The target was a DUF4326 domain-containing protein from Pseudomonadota, with this sequence: MRDHTPSSRVQLSRAKGSRLPANTVRCDRSTLFGNPWVPGEPSGLRIPNGSLQGKMDWYPPIPMSEILTPERVVSLHADWLRTGIPFLPAGLSGTDVTRCIDALEELRTAVLERLPALRGQSFACWCKPGSPCHAVTLMEIANG

The starting design was a minibinder of 63 residues: MTVPERIVEAAEKLKAFGFEDNALEAIWEHVKRKNSGASRQRQLELLLEFFPANVSMERARRQ

The two are predicted to dock like this:
Amino acid sequence: MRDHTPSSRVQLSRAKGSRLPANTVRCDRSTLFGNPWVPGEPSGLRIPNGSLQGKMDWYPPIPMSEILTPERVVSLHADWLRTGIPFLPAGLSGTDVTRCIDALEELRTAVLERLPALRGQSFACWCKPGSPCHAVTLMEIANG
Amino acid sequence: MTVPERIVEAAEKLKAFGFEDNALEAIWEHVKRKNSGASRQRQLELLLEFFPANVSMERARRQ
């Protein structure tokens, strides 16, 4: 491996005129790299609504009975990408389980297919510097 | 314990955490559909991987 700039996590900015740095991809929920698990009050699971191409749209969060911390959602995202097994809300009907699993499998497949081409890229999200962020998992998988 | 017995144990724990029977059945149908070329024993092994992971995550939440 020749001398290279390490990939890094970049915080997105709302400042007018701000631009992404070169060699940087968004991993907030505007793209398919967004974390389906939403922390806070209320916590939830979001699944894609429609095409995985272009700007992402997501269904409203399906409530979790557990309040998810930022650390927890990063761990759930990592486990899902690595194993294919998603953390599901309790109380779902069988139809809703099928819908969630199918949507998340399609999403996982698309994410994993795209990540190798992003080797060496930085990943940008809204998370504050030093806070837990799923971007770390994405970079680990992309750089293999 | 055999794989089928371990699956039943895990399913009972998931039901205690609020998973409905039809939700667990939907997971099993998913495993079968995704792995339709595999033996029944292989399908059950894959289901066991799914069920215990969900039970473990629910236990951690209850801590």

The site centred on a target loop running from Ile85 to Leu92. On one side lay a target helix bearing Val97, Ile101, Asp102 and Glu105, and on the other lay Glu66 and Arg72. The binder's second helix faced that target helix, while its third ran across the loop toward Glu66. All the structures and binding outcomes here were computed, and none was measured.

With Phe50Arg + Arg61Leu, the binder was predicted to hold the target far more loosely. In its third helix, Phe50 had rested against target Ile85 and Pro86, and Arg61 had formed a salt bridge with target Glu66. The variant could not be placed reliably. A charge against a nonpolar patch was a plausible cause, though the two substitutions were not separated.

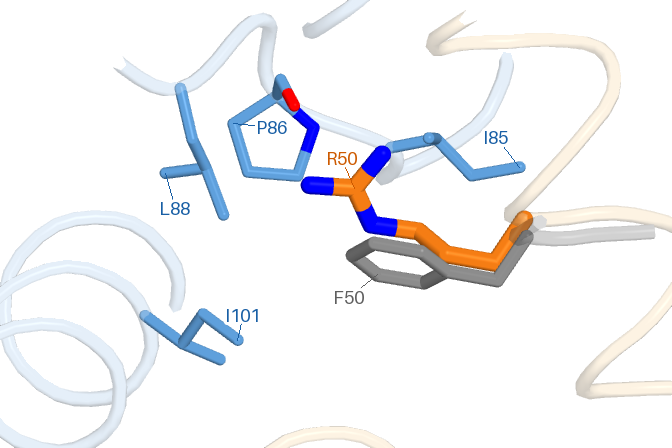
Phe50Arg, laid onto the earlier pose, with the old side chain gray, the new one orange and target Ile85, Pro86, Leu88 and Ile101 blue. Throughout, dashed lines are the polar contacts of just the one model drawn; some don't hold up in repeat predictions, and the text doesn't count them.

For Ile27Thr + Ala53Arg, the predicted binding outlook was strongly negative. Ile27, in the second helix, had grazed target Leu88, Val97 and Ile101, while Ala53, in the third, had met target Ile85. No convincing complex emerged, perhaps because both substitutions put polar groups into greasy surroundings.

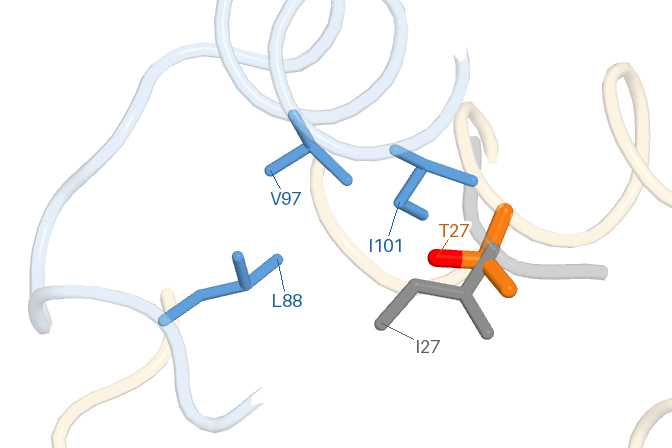
Ile27Thr beside target Leu88, Val97 and Ile101.

The Ile27Val variant was computed to bind much less strongly than the parent sequence, still the starting design. Valine kept the nonpolar character and removed only one carbon, yet the binder lost its defined position. Isoleucine's reach toward target Leu88, Val97 and Ile101 apparently mattered more than its light contacts suggested.

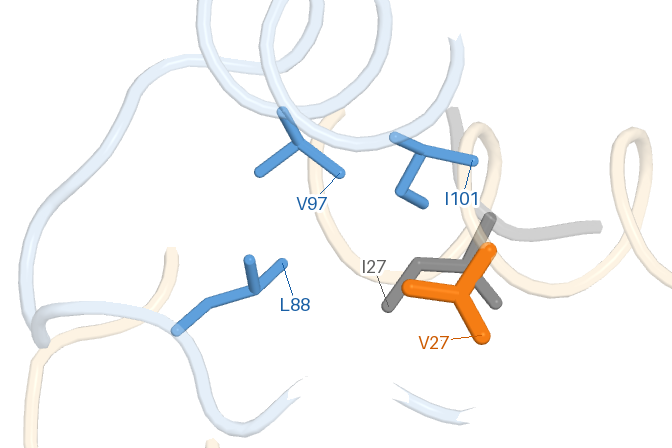
Ile27Val beside target Leu88, Val97 and Ile101.

The predicted effect of Arg61Val was stronger binding. The salt bridge to target Glu66 disappeared, and valine found no consistent partner in this model. Binder Phe50 gained contact with target Leu88, while binder Met57 let go of target Arg72 and Phe87. These shifts did not clearly explain the gain. The variant became the parent sequence.

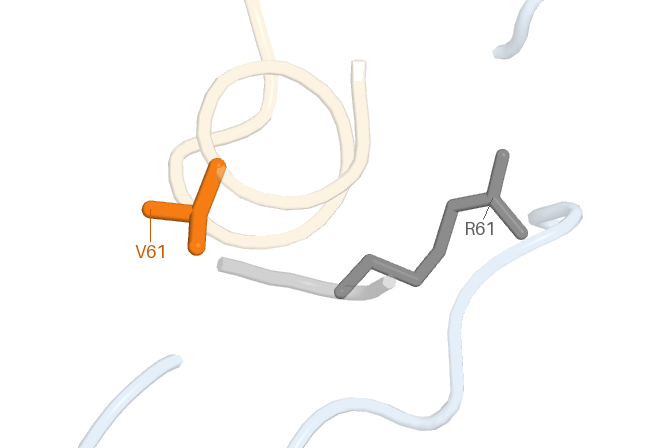
Arg61Val, with the old binder laid onto the new pose and no target residue near enough to draw.

For the binder carrying His30Met, the modelled association was heavily disfavored relative to the parent sequence. His30, in the second helix, had touched target Ile101 and hydrogen-bonded to target Glu105. With methionine there was no dependable binding arrangement, suggesting that a long, flexible, nonpolar chain suited this partly acidic surface poorly.

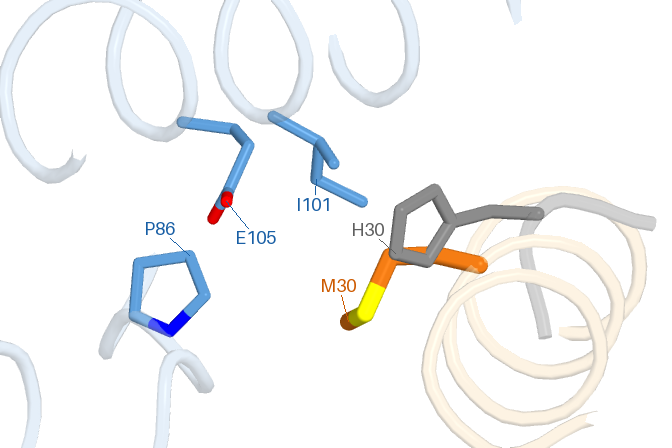
His30Met with target Pro86, Ile101 and Glu105.

With His30Thr + Ser56Ala, predicted binding improved, and both substitutions were carried forward. Threonine kept the contact with target Ile101 but gave up Glu105, and position 56, in the third helix, lost a faint touch on target Arg72. Binder Lys34 gained a salt bridge to target Asp102, while binder Asn22 lost its hydrogen bond to the backbone of target Gly94. Threonine may have fitted more compactly, and alanine may have steadied its helix, but neither was tested alone.

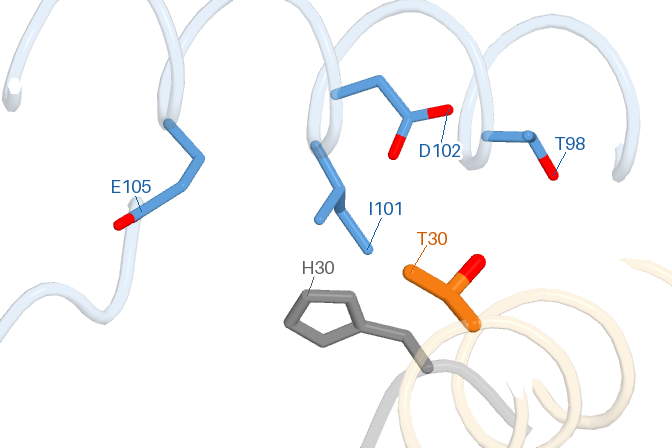
His30Thr facing target Thr98, Ile101, Asp102 and Glu105.

As for Glu58Ala, the binder was predicted to hold the target about as tightly as before, so the parent sequence stayed. This third-helix position lost most of its contact with target Phe87, while binder Val61 picked up target Leu76. The glutamate seemed to contribute little that could not be replaced.

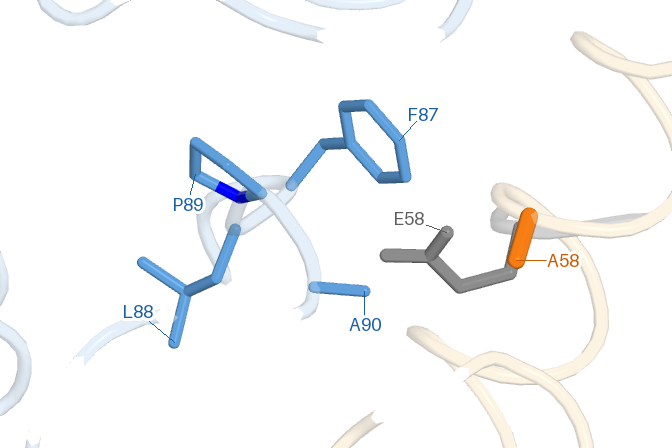
Glu58Ala near target Phe87, Leu88, Pro89 and Ala90.

The computed outlook for Glu58Lys + Ala60Lys was negative. Lys58 still lay against target Phe87, and it added a salt bridge to target Glu66 and a hydrogen bond to the backbone of target Leu88. Position 60 kept its backbone hydrogen bond to target Arg72. The contacts looked richer and did not explain the decline.

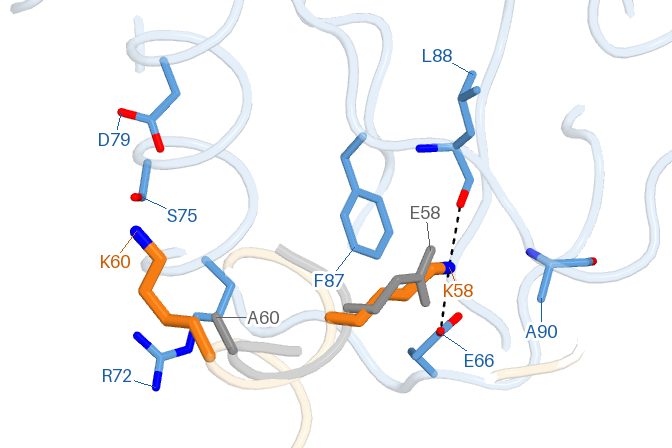
Glu58Lys + Ala60Lys among target residues including Glu66, Arg72, Phe87 and Leu88.

The Glu58Arg variant was predicted to bind less strongly than the parent sequence. Arginine made the same contacts that lysine had, while binder Ala26 slipped off target Val97. Taken together, the two variants suggested that a long, positively charged chain here cost more than its salt bridge returned.

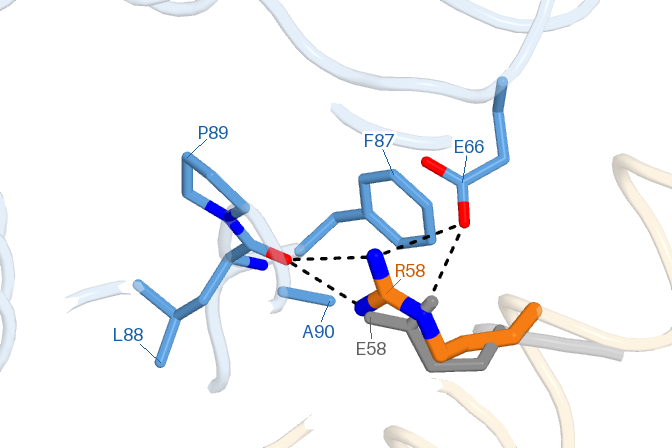
Glu58Arg with target Glu66 and Phe87 through Ala90.

The expected effect of Phe19Tyr + Arg62Ile was much weaker binding. Phe19, in the loop before the second helix, had nestled against target Leu88 and Ala90. Tyrosine instead hydrogen-bonded to the Leu88 backbone and leaned on Pro89 and Ala90. At the end of the third helix, Ile62 gave up a salt bridge to target Glu66. Either the altered ring contacts or the lost charge could have been responsible.

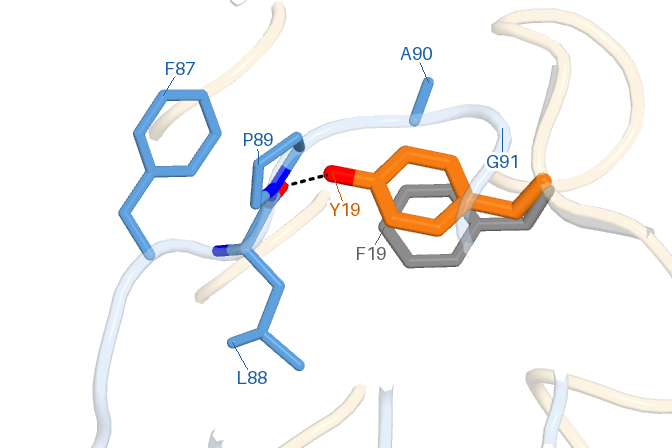
Phe19Tyr against the target loop from Phe87 to Gly91.

For the binder carrying Phe19Ala + Gln63Tyr, association was predicted to be strongly disfavored, and no trustworthy complex formed. The terminal Gln63 had lacked any lasting target contact, so removing the ring that covered target Leu88 and Ala90 seemed the likelier cause.

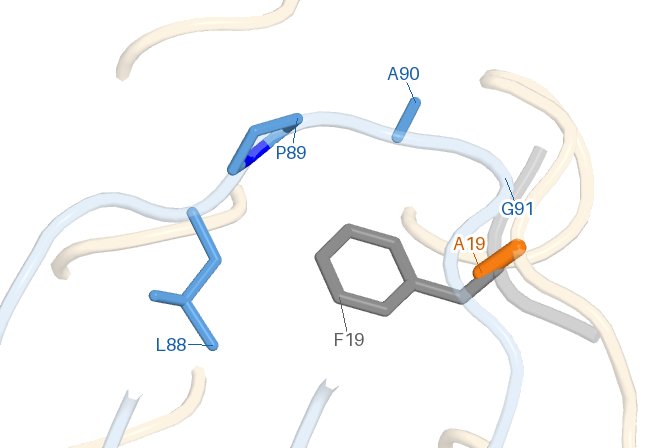
Phe19Ala beside target Leu88 through Gly91.

With Asn22Leu + Ala23Thr, modelled binding deteriorated sharply. Both positions, early in the second helix, had only brushed the target around Leu92 and Gly94, and the variant found no settled placement. There may have been little room for added bulk, though such light contacts left the cause unclear.

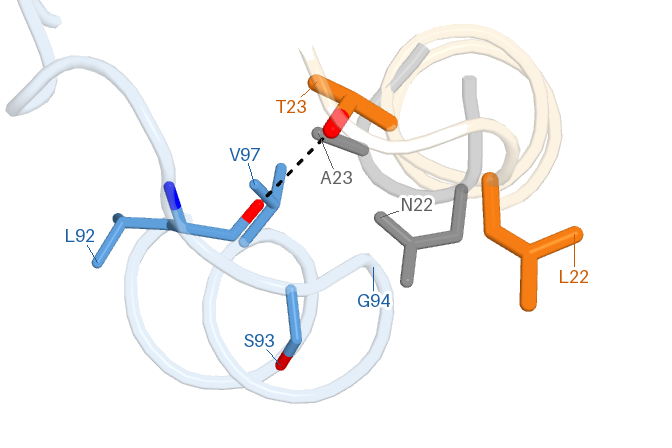
Asn22Leu + Ala23Thr near target Leu92, Ser93, Gly94 and Val97.

With Phe19Asn, the binder was expected to hold the target far more loosely. A small polar amide replaced the ring lying on target Leu88 and Ala90, and the binder's position became uncertain. This substitution isolated position 19 and, in keeping with the tyrosine and alanine variants, pointed to a need for a large, wholly nonpolar side chain.

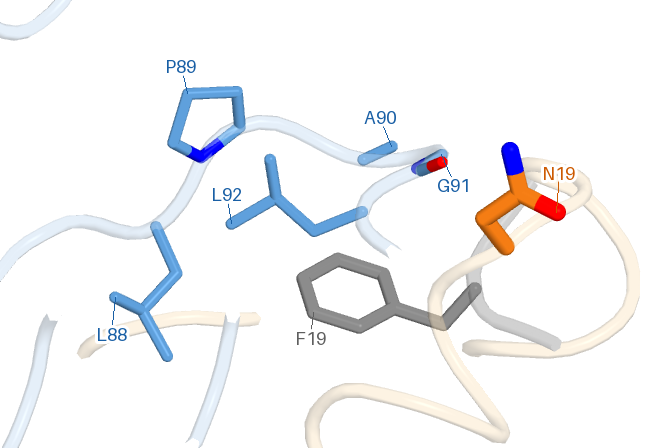
Phe19Asn, laid onto the earlier pose, with target Leu88 through Leu92.

For Asn54Gly, the modelled outlook was strongly negative. Asn54, in the third helix, had sat lightly along target Ile85 through Leu88, and with glycine no reliable complex was found. Glycine may have loosened the helix as well as removing an amide able to pair with the target's backbone.

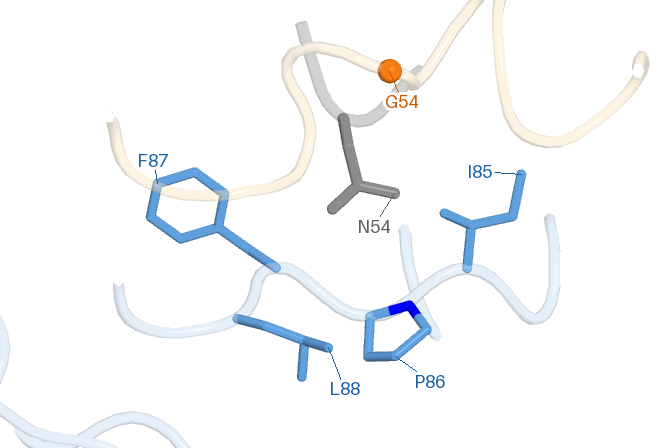
Asn54Gly alongside target Ile85, Pro86, Phe87 and Leu88.

The Asn22Leu + Arg62Val variant was computed to bind much less strongly than the parent sequence. Position 22 had skimmed target Leu92, Ser93 and Gly94, and now reached only Gly94. Val62 still touched target Glu66 but could not form the salt bridge. Each position had now appeared in two unfavorable pairs without being tested alone.

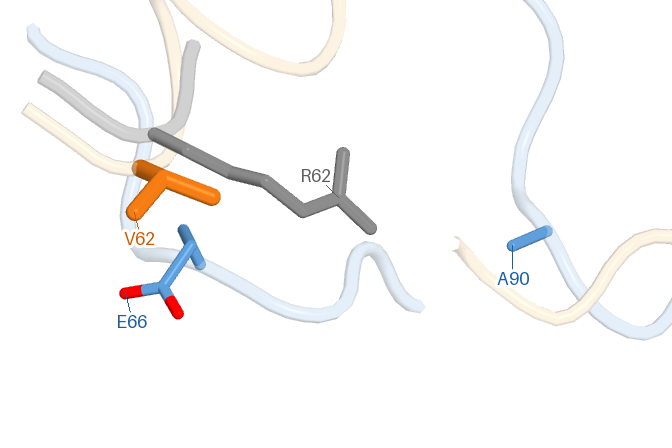
Arg62Val with target Glu66 and Ala90.

The predicted effect of Asn54Tyr + Val61Met was far weaker binding. In the parent sequence, Val61 had by now settled among target Glu66, Leu68, Arg72 and Phe87, and Asn54 bordered the target loop. Neither replacement held a stable contact, so one or both may have been too large.

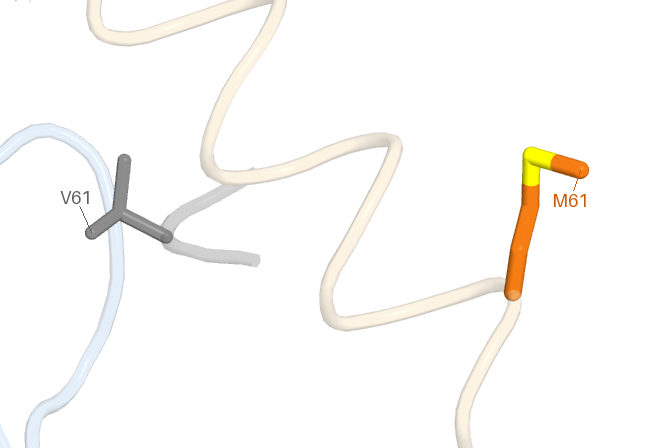
Val61Met, with the old binder laid onto the new pose and no target residue near enough to draw.

For the binder carrying Glu58His, the computed association was favored, and this variant became the parent sequence. Histidine kept the contact with target Phe87, added Glu66, Pro89 and Ala90, and hydrogen-bonded to the Leu88 backbone, although binder Gly18 lost its backbone bond to target Gly91. Lysine and arginine had also bonded to Leu88, so the advantage probably came from the compact ring's fit against the loop.

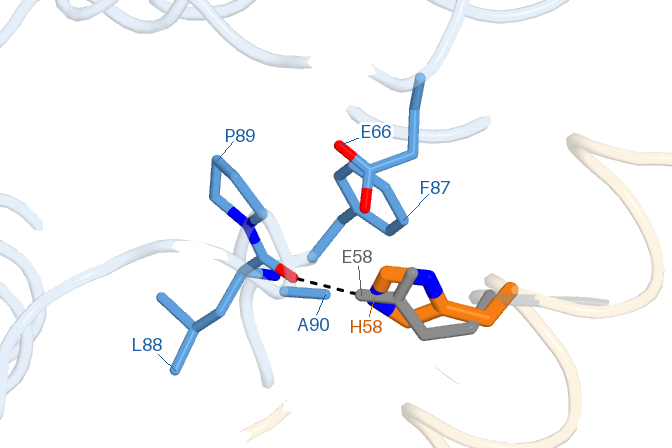
Glu58His with target Glu66 and Phe87 through Ala90.

With Lys34Gly + Arg62His, predicted binding fell steeply. In the second helix, Lys34 had formed salt bridges with target Asp102 and Glu105, and glycine kept neither. His62 touched target Glu66 without arginine's salt bridge. Binder Ile27 gained target Val97, but binder His58 lost target Glu66 and binder Ala60 lost its bond to target Arg72. Missing charge pairs were a likely cause, though each substitution's share was unknown.

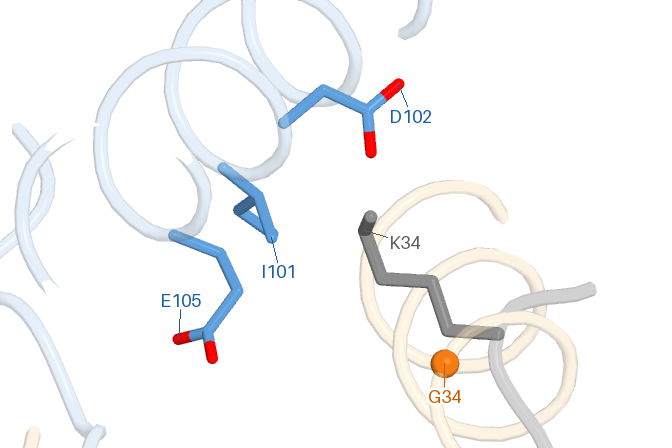
Lys34Gly opposite target Ile101, Asp102 and Glu105.

The best design overall carried His30Thr + Ser56Ala + Glu58His + Arg61Val. It had a confidently modelled interface and was predicted to bind far better than the start. Its sequence was: MTVPERIVEAAEKLKAFGFEDNALEAIWETVKRKNSGASRQRQLELLLEFFPANVAMHRAVRQ

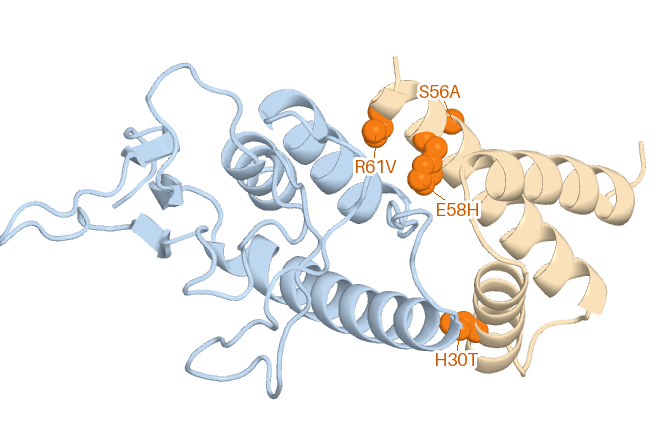
The final complex, with the target pale blue, the binder pale orange and the side chains that differ from the start as orange spheres.

The predictions favored a binder that covered the target's central loop and neighbouring helix with nonpolar side chains: phenylalanine at 19 and 50, isoleucine at 27, alanine at 26 and 53, and methionine at 57. In the final model, binder Asn54 and His58 added hydrogen bonds to that loop's backbone, and compact side chains served well at Thr30 and Val61. At the edges, positive charges met the target's acids, with binder Arg33 and Lys34 facing Asp102, Lys34 also reaching Glu105, and Arg62 paired with Glu66.

The predictions argued against shrinking Ile27, making position 19 small and polar, and placing methionine at 30, glycine at 54 or a long positive chain at 58. Less certainly, since the evidence came from paired substitutions, they also disfavored arginine in the nonpolar centre, extra bulk at 22, 23, 54 or 61, and removing the charges at 34 and 62.